# Nanobody variants against a Bradyrhizobium SEL1-like repeat protein

The target was a SEL1-like repeat protein from Bradyrhizobium.

Target sequence: MPAIRLFRPLAETGNAKAQHLVGVMYRKGQGVARNSARAFMWLSLAARRGDARAKAELQQVSQAMSPQEISQAGEMVQTCEASNYRACEY

Starting nanobody, numbered sequentially: EVQLVESGGGLVQPGGSLRLSCAASDYISSLLLMGWYRQAPGKGREFVAAINSGGRTSYADSVKGRFTISRDNSKNTVYLQMNSLRAEDTAVYYCAALSFSGGRFRYWGQGTQVTVSS

The two are predicted to dock like this:
């Protein structure tokens, strides 16, 4: 079973460490296909909850993304937070 | 909280130029994205240009080749150089930023009026 299946439910409860780990898995393609927008989203959620490692990694991810990709991923962050982490991966 | 203050708007003739400035209360090197939007009377707010923290830019098709977004970290300011202005560029121009710190994810300035008229 890929590790992301173990940690995504915790991330969806608002657990910042799990959110950071899921974001890293999308950034590096660990157990899932590499996905910068989802990495950006999960790392942003973790950073907003105070995770310092997520904050540093978010800067690196965002520099590799186009402005349109960043703007779209920002909408994903807002949707995810507004749903209390129930509507995060559309 | 991130505060954004636009300046540099005004009245200009068709074919003229203006440079808009957006000063930020947070270091612009730490903002995920900064950009410009505009809103003409009776229309929705539309994207104009954006620049990420690494310097990558994007432009709306309607302004490509005429407008240039740039940043100056030493002045903590993002600029929009607008050349070859047309009547359809008349709008209130808003600076926008994305930040992971603060209470909101997206922040807006108050806007600066650009009027292109003979």
């Amino acid at each position: 079973m890929p590790a992301i299946r173990l940690f995504r439910p915790l991330a969806e409860t608002g657990n910042a460490k799990a959110q950071h780990l899921v974001g890293v898995m999308y950034r590096k393609g660990q157990g899932v296909a590499r996905n910068s927008a989802r990495a950006f989203m999960w790392l942003s959620l973790a950073a907003r909850r105070g995770d310092a490692r997520a904050k540093a990694e978010l800067q690196q991810v965002s520099q590799a993304m186009s402005p349109q990709e960043i703007s779209q991923a920002g909408e994903m962050v807002q949707t995810c937070e507004a749903s209390n982490y129930r509507a995060c991966e559309y | 909280e991130v505060q954004l203050v636009e300046s540099g708007g005004g009245l200009v003739q068709p074919g003229g130029s203006l440079r808009l400035s957006c000063a930020a209360s947070d270091y612009i090197s730490s903002l995920l994205l900064m950009g410009w939007y505009r809103q003409a009377p009776g229309k929705g707010r539309e994207f104009v240009a954006a620049i990420n923290s690494g310097g990558r830019t994007s432009y709306a098709d309607s302004v490509k080749g005429r407008f240039t977004i740039s940043r100056d970290n030493s002045k903590n300011t993002v600029y929009l150089q607008m050349n070859s202005l047309r009547a359809e560029d008349t709008a209130v121009y808003y600076c926008a930023a994305l930040s992971f710190s603060g209470g909101r994810f997206r922040y807006w300035g108050q806007g600066t009026q650009v009027t292109v008229s003979s």

All structures and binding changes described here were computed, not measured.

## 1. L98E and R104Q

With L98E and R104Q in CDR3, predicted binding was essentially unchanged. Glu98 packed on target Ile70 as leucine had, despite its charge. Gln104 made a backbone hydrogen bond to target Arg48, which arginine had only grazed. The starting design remained the baseline.

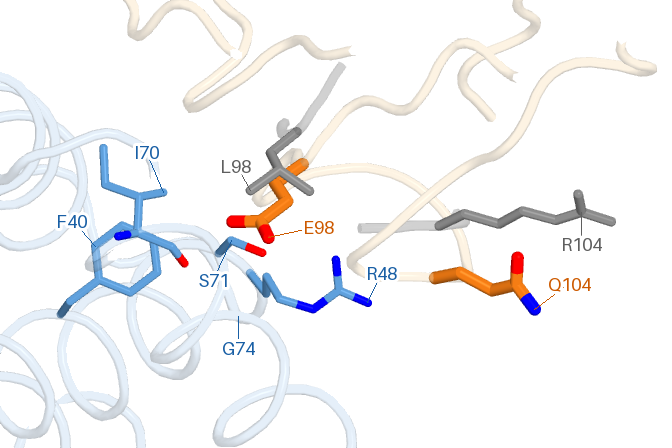
L98E and R104Q near target Arg48 and Ile70, with old side chains gray, new ones orange and target residues blue. Only one of the repeated predictions is pictured each time, with dashes for its possible hydrogen bonds; the description keeps to bonds found in a majority of the models.

## 2. A50G

The CDR2 mutation A50G ranked higher and became the baseline. Alanine had packed on target Pro67, whereas glycine hardly reached it. In the nanobody framework, however, Tyr37 gained a hydrogen bond to target Ser71, and Phe47 packed on target Gln68. Removing the methyl group probably let this face settle closer to the target helix.

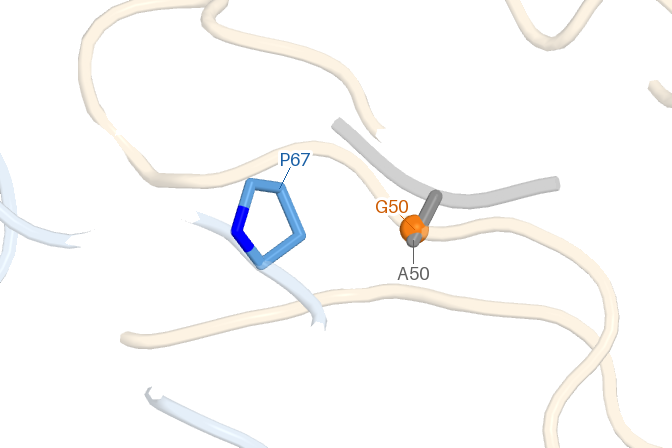
A50G beside target Pro67.

## 3. N52A

N52A, in CDR2, weakened predicted binding and was dropped. Asparagine had hydrogen-bonded to the backbone of target Ser62 and Met65, where a helix gives way to a loop. Alanine cannot make those side-chain bonds and only brushed target Pro67 and Ile70. Nanobody Arg56 also lost packing on the loop, suggesting that Asn52 helped position its neighbors.

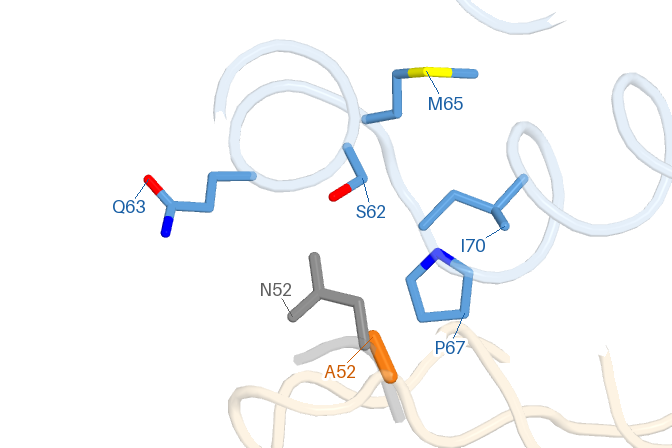
N52A with target Ser62, Met65, Pro67 and Ile70.

## 4. F105W

F105W, in CDR3, ranked level with the baseline and was not kept. Phenylalanine had lain against target Phe40, Ser44, Arg48, Gly74, Val77 and Gln78. Tryptophan left Phe40 and Gly74 but reached Leu45 and Glu81, hydrogen-bonding to the latter. This broad patch seemed to accommodate either aromatic ring, with gains offsetting losses.

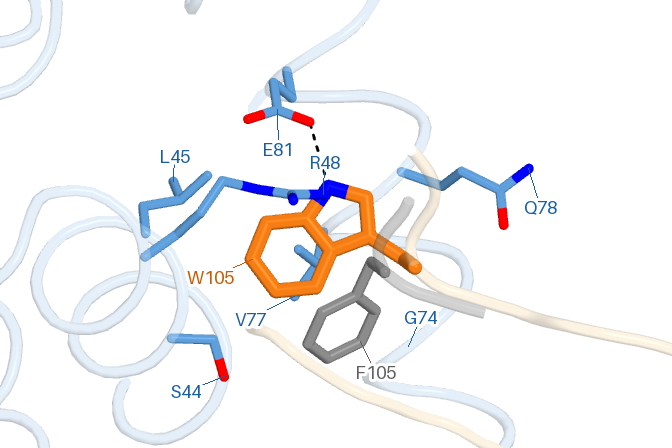
F105W among target Ser44, Leu45, Arg48, Val77 and Glu81.

## 5. L32Y

Predicted binding was weaker with L32Y in CDR1, so leucine stayed. Tyrosine kept leucine's packing on target Phe40 and Leu58 and added Ser62, while nanobody Phe105 lost contact with target Arg48. The larger, more polar side chain may have fitted this hydrophobic site less well despite touching more of it.

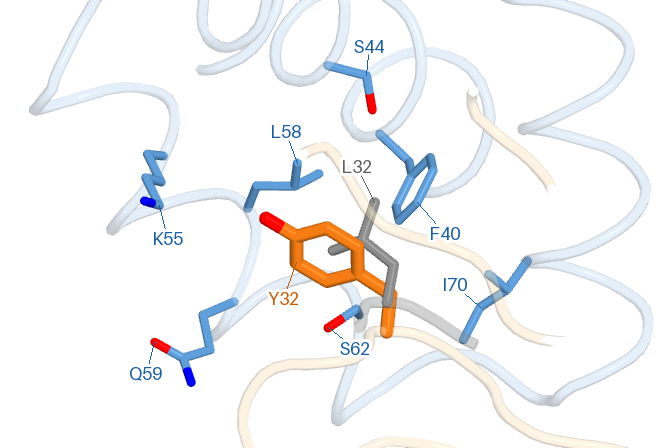
L32Y with target Phe40, Leu58 and Ser62.

## 6. S58M

The CDR2 variant S58M ranked far worse and was discarded. Serine had packed on target Pro67 and hydrogen-bonded to the backbone of Gln68. The methionine variant could not be placed reliably on the target, so its contacts were unknown. A long side chain without a hydroxyl plausibly suited this close approach poorly.

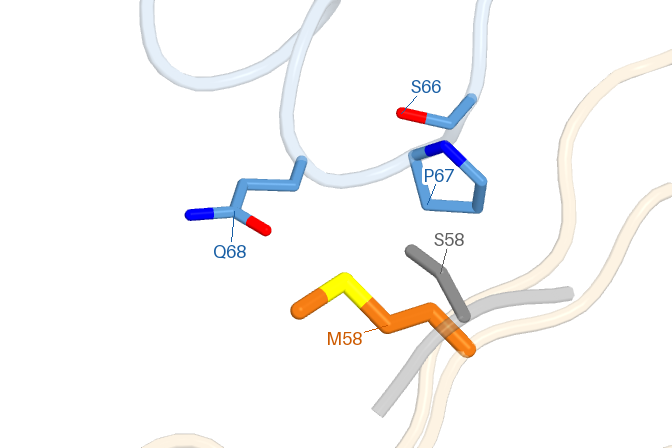
S58M near target Ser66, Pro67 and Gln68.

## 7. R106L

R106L, in CDR3, ranked lower and was set aside. Arginine had formed a salt bridge with target Glu75 and a hydrogen bond to the backbone of Ser71. Leucine replaced these with a backbone hydrogen bond to target Gln78. Its hydrocarbon side chain may have been a poor match for these polar surroundings.

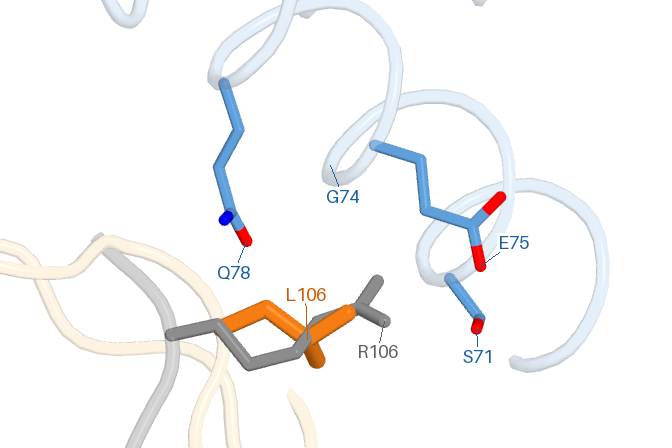
R106L with target Ser71, Glu75 and Gln78.

## 8. R106S

R106S strengthened predicted binding and joined A50G in the baseline. Serine also gave up arginine's bonds to target Glu75 and Ser71, and it hydrogen-bonded to Gln78. The salt bridge was therefore dispensable, and its loss alone could not explain the leucine result. A small polar residue seemed to fit here best.

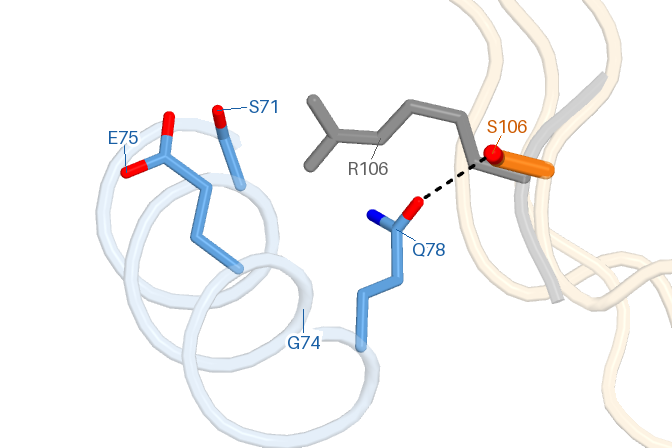
R106S with target Ser71, Glu75 and Gln78.

## 9. G50A

Restoring alanine in CDR2 with G50A made predicted binding much weaker, and glycine was retained. Ala50 packed on target Pro67 again, but nanobody Leu33 and Tyr37 lost their contacts with target Ser71, and nanobody Phe47 came off Pro67. This supported the idea that one methyl group could hold the surrounding surface away.

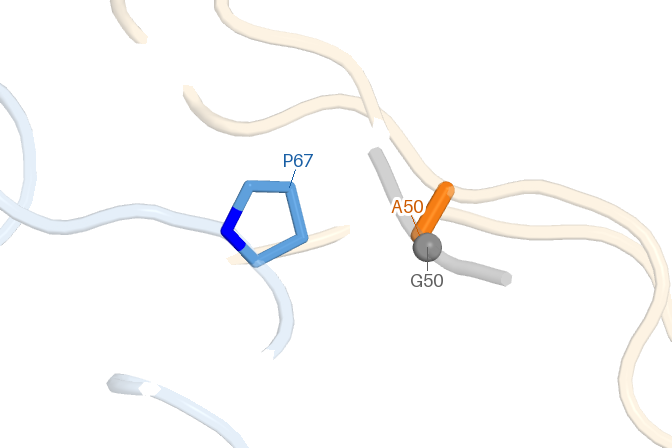
G50A beside target Pro67.

## 10. L32F and S53L

Together, L32F in CDR1 and S53L in CDR2 ranked far lower, and neither was kept. Like tyrosine, Phe32 added target Ser62 to the contacts with Phe40 and Leu58. Leu53 packed on target Gln59 and Gln63, which serine had scarcely touched. Either the ring or the hydrophobic bulk against two glutamines could have been responsible.

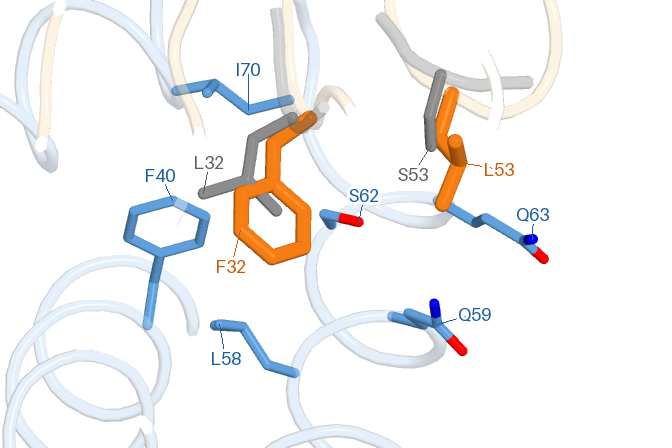
L32F and S53L with target Phe40, Leu58, Gln59, Ser62 and Gln63.

## 11. I51L and G54A

The CDR2 pair I51L and G54A ranked better, and both entered the baseline. Position 51 stayed at the fringe of target Pro67, while Ala54 packed on target Gln63, which glycine had only skimmed. That added packing was a plausible explanation, but neither mutation was tested alone.

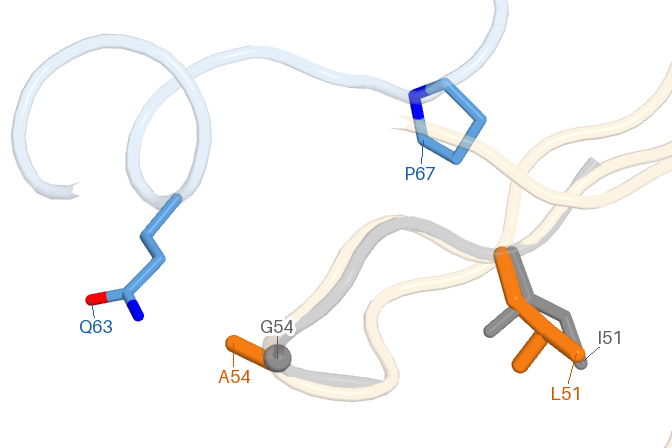
G54A and I51L with target Gln63 and Pro67.

## 12. L32I

L32I, in CDR1, gave much weaker predicted binding and was rejected. Isoleucine kept the packing on target Phe40 and Leu58 and added Ile70, so the contacts did not explain so large a drop. Isoleucine branches closer to the backbone than leucine, and with the aromatic results this suggested a site sensitive to shape.

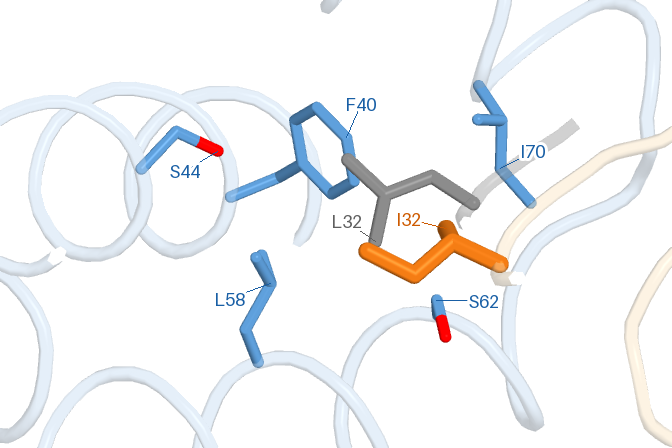
L32I with target Phe40, Leu58 and Ile70.

## 13. L31I

The neighboring CDR1 mutation L31I left the ranking about the same and was not adopted. Neither side chain touched the target consistently, which probably explained the tolerance. Nanobody Phe105 and Ser106 lost their contacts with target Gln78 at no evident cost.

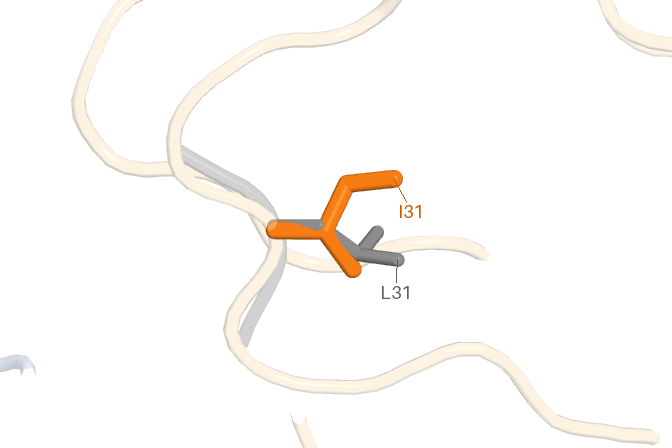
L31I, with no target residue close enough to be drawn.

## 14. F100S

Predicted binding grew stronger with F100S in CDR3, which was added to the baseline. Phenylalanine had packed on target Ala47, Lys55 and Leu58, whereas serine made only glancing contact with these and with Arg48 and Gln59. The contacts did not account for the gain, although a small polar residue may have sat more easily near the two basic side chains.

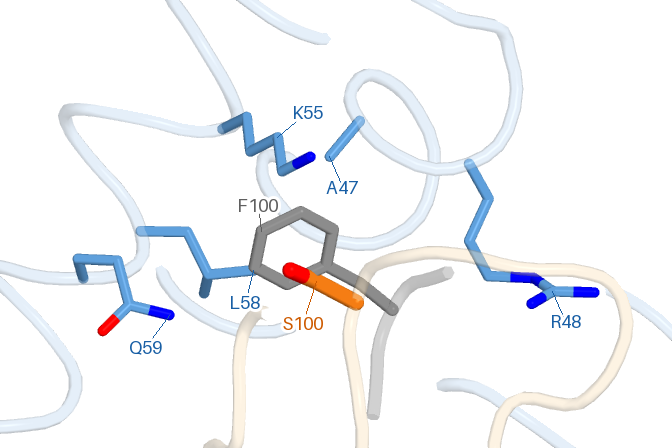
F100S with target Ala47, Arg48, Lys55, Leu58 and Gln59.

## 15. G50A and F105K

Combining G50A in CDR2 with F105K in CDR3 ranked far worse, leaving the baseline as it was. Lysine held none of phenylalanine's contacts with target Phe40, Arg48, Gly74, Val77 and Gln78. Ala50 packed on target Pro67, and the same nanobody contacts with Ser71 and Pro67 disappeared as in variant 9. Because G50A alone had been very costly, lysine's share could not be separated.

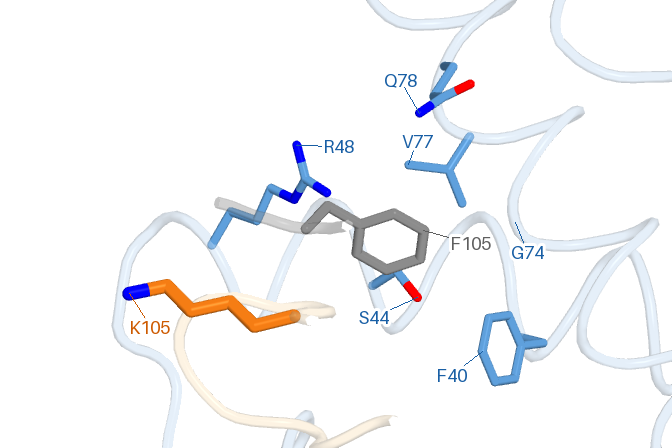
F105K with target Phe40, Arg48, Gly74, Val77 and Gln78.

## 16. L51S and Y59N

L51S and Y59N, both in CDR2, had little effect on predicted binding and were not carried forward. Before and after, position 51 only brushed target Pro67 and position 59 only brushed Gln68. Their side chains appeared to matter little to the interface.

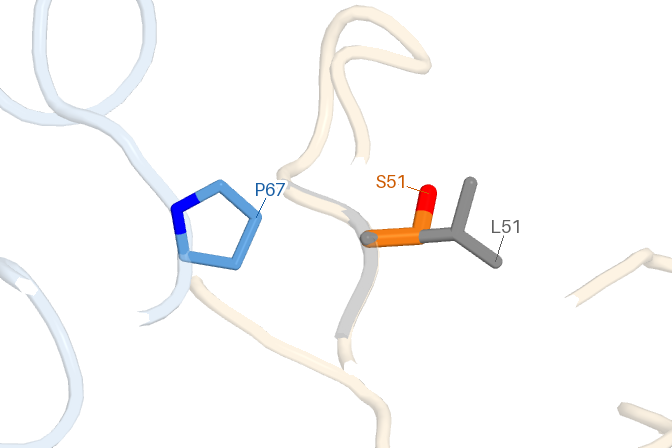
L51S near target Pro67.

## 17. S101E

S101E, in CDR3, ranked alongside the baseline, so serine stayed. Both residues lay just within reach of target Lys55. Glutamate formed no salt bridge, suggesting that opposite charges need suitable geometry as well as proximity.

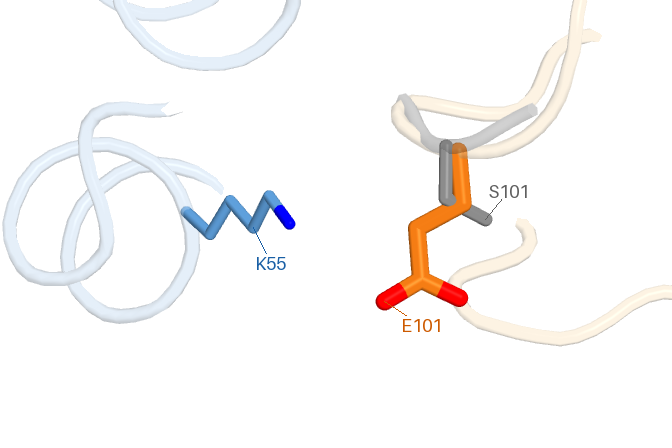
S101E near target Lys55.

## 18. T57L

With T57L in CDR2, predicted binding held steady, and the mutation was not kept. Leucine, like threonine, made only marginal contact with target Pro67, so its added bulk apparently found nothing to pack against.

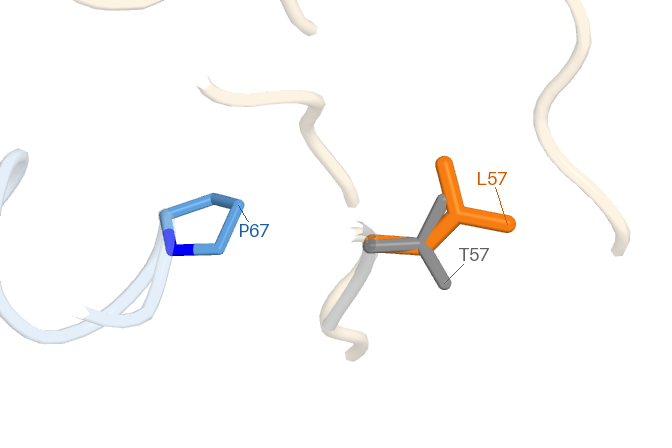
T57L near target Pro67.

## The final design

The best design was variant 14, carrying A50G, I51L, G54A, F100S and R106S. It ranked far higher than the starting nanobody, and its interface was predicted with confidence.

Final sequence: EVQLVESGGGLVQPGGSLRLSCAASDYISSLLLMGWYRQAPGKGREFVAGLNSAGRTSYADSVKGRFTISRDNSKNTVYLQMNSLRAEDTAVYYCAALSSSGGRFSYWGQGTQVTVSS

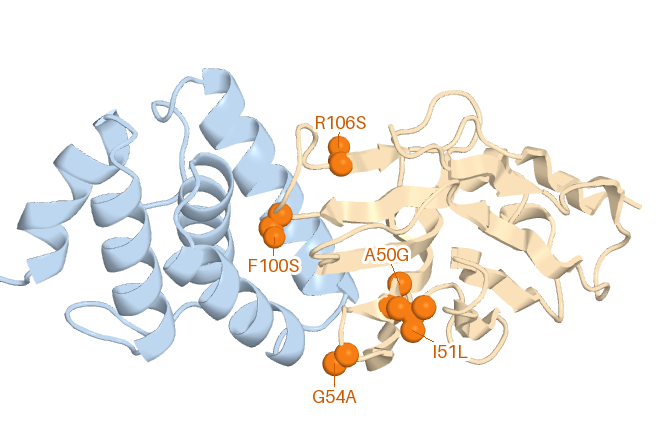
The final complex, with the target pale blue, the nanobody pale orange and side chains that differ from the start as orange spheres.

## What the predictions favored

Two nanobody residues covered the target's hydrophobic patch. Leu32 packed on target Phe40 and Leu58 and outranked both tyrosine and isoleucine. Position 105 lay across target Phe40, Arg48, Gly74, Val77 and Gln78 as phenylalanine, and tryptophan served about equally well.

Around target Pro67 to Ser71, the predictions favored a close fit. Glycine at nanobody position 50 appeared to make room for Leu33, Tyr37 and Phe47 to engage this helix, and Ser58 bonded to the backbone of target Gln68.

The target backbone from Ser62 to Met65 took hydrogen bonds from nanobody Asn52 and Arg56. Nearby, nanobody Ser53 bonded to target Gln63 and Ala54 packed on it, while nanobody Ser30 bonded to target Lys55. At CDR3 positions 100 and 106, serine was preferred to the original large side chains.

The substitutions to avoid were alanine at 50 or 52, methionine at 58, leucine at 106, and aromatic or beta-branched residues at 32. Changes at the peripheral positions 31, 57, 59 and 101 made little difference. Overall, the predictions favored well-fitted hydrophobic anchors, hydrogen bonds to the target backbone and small residues around them over added bulk.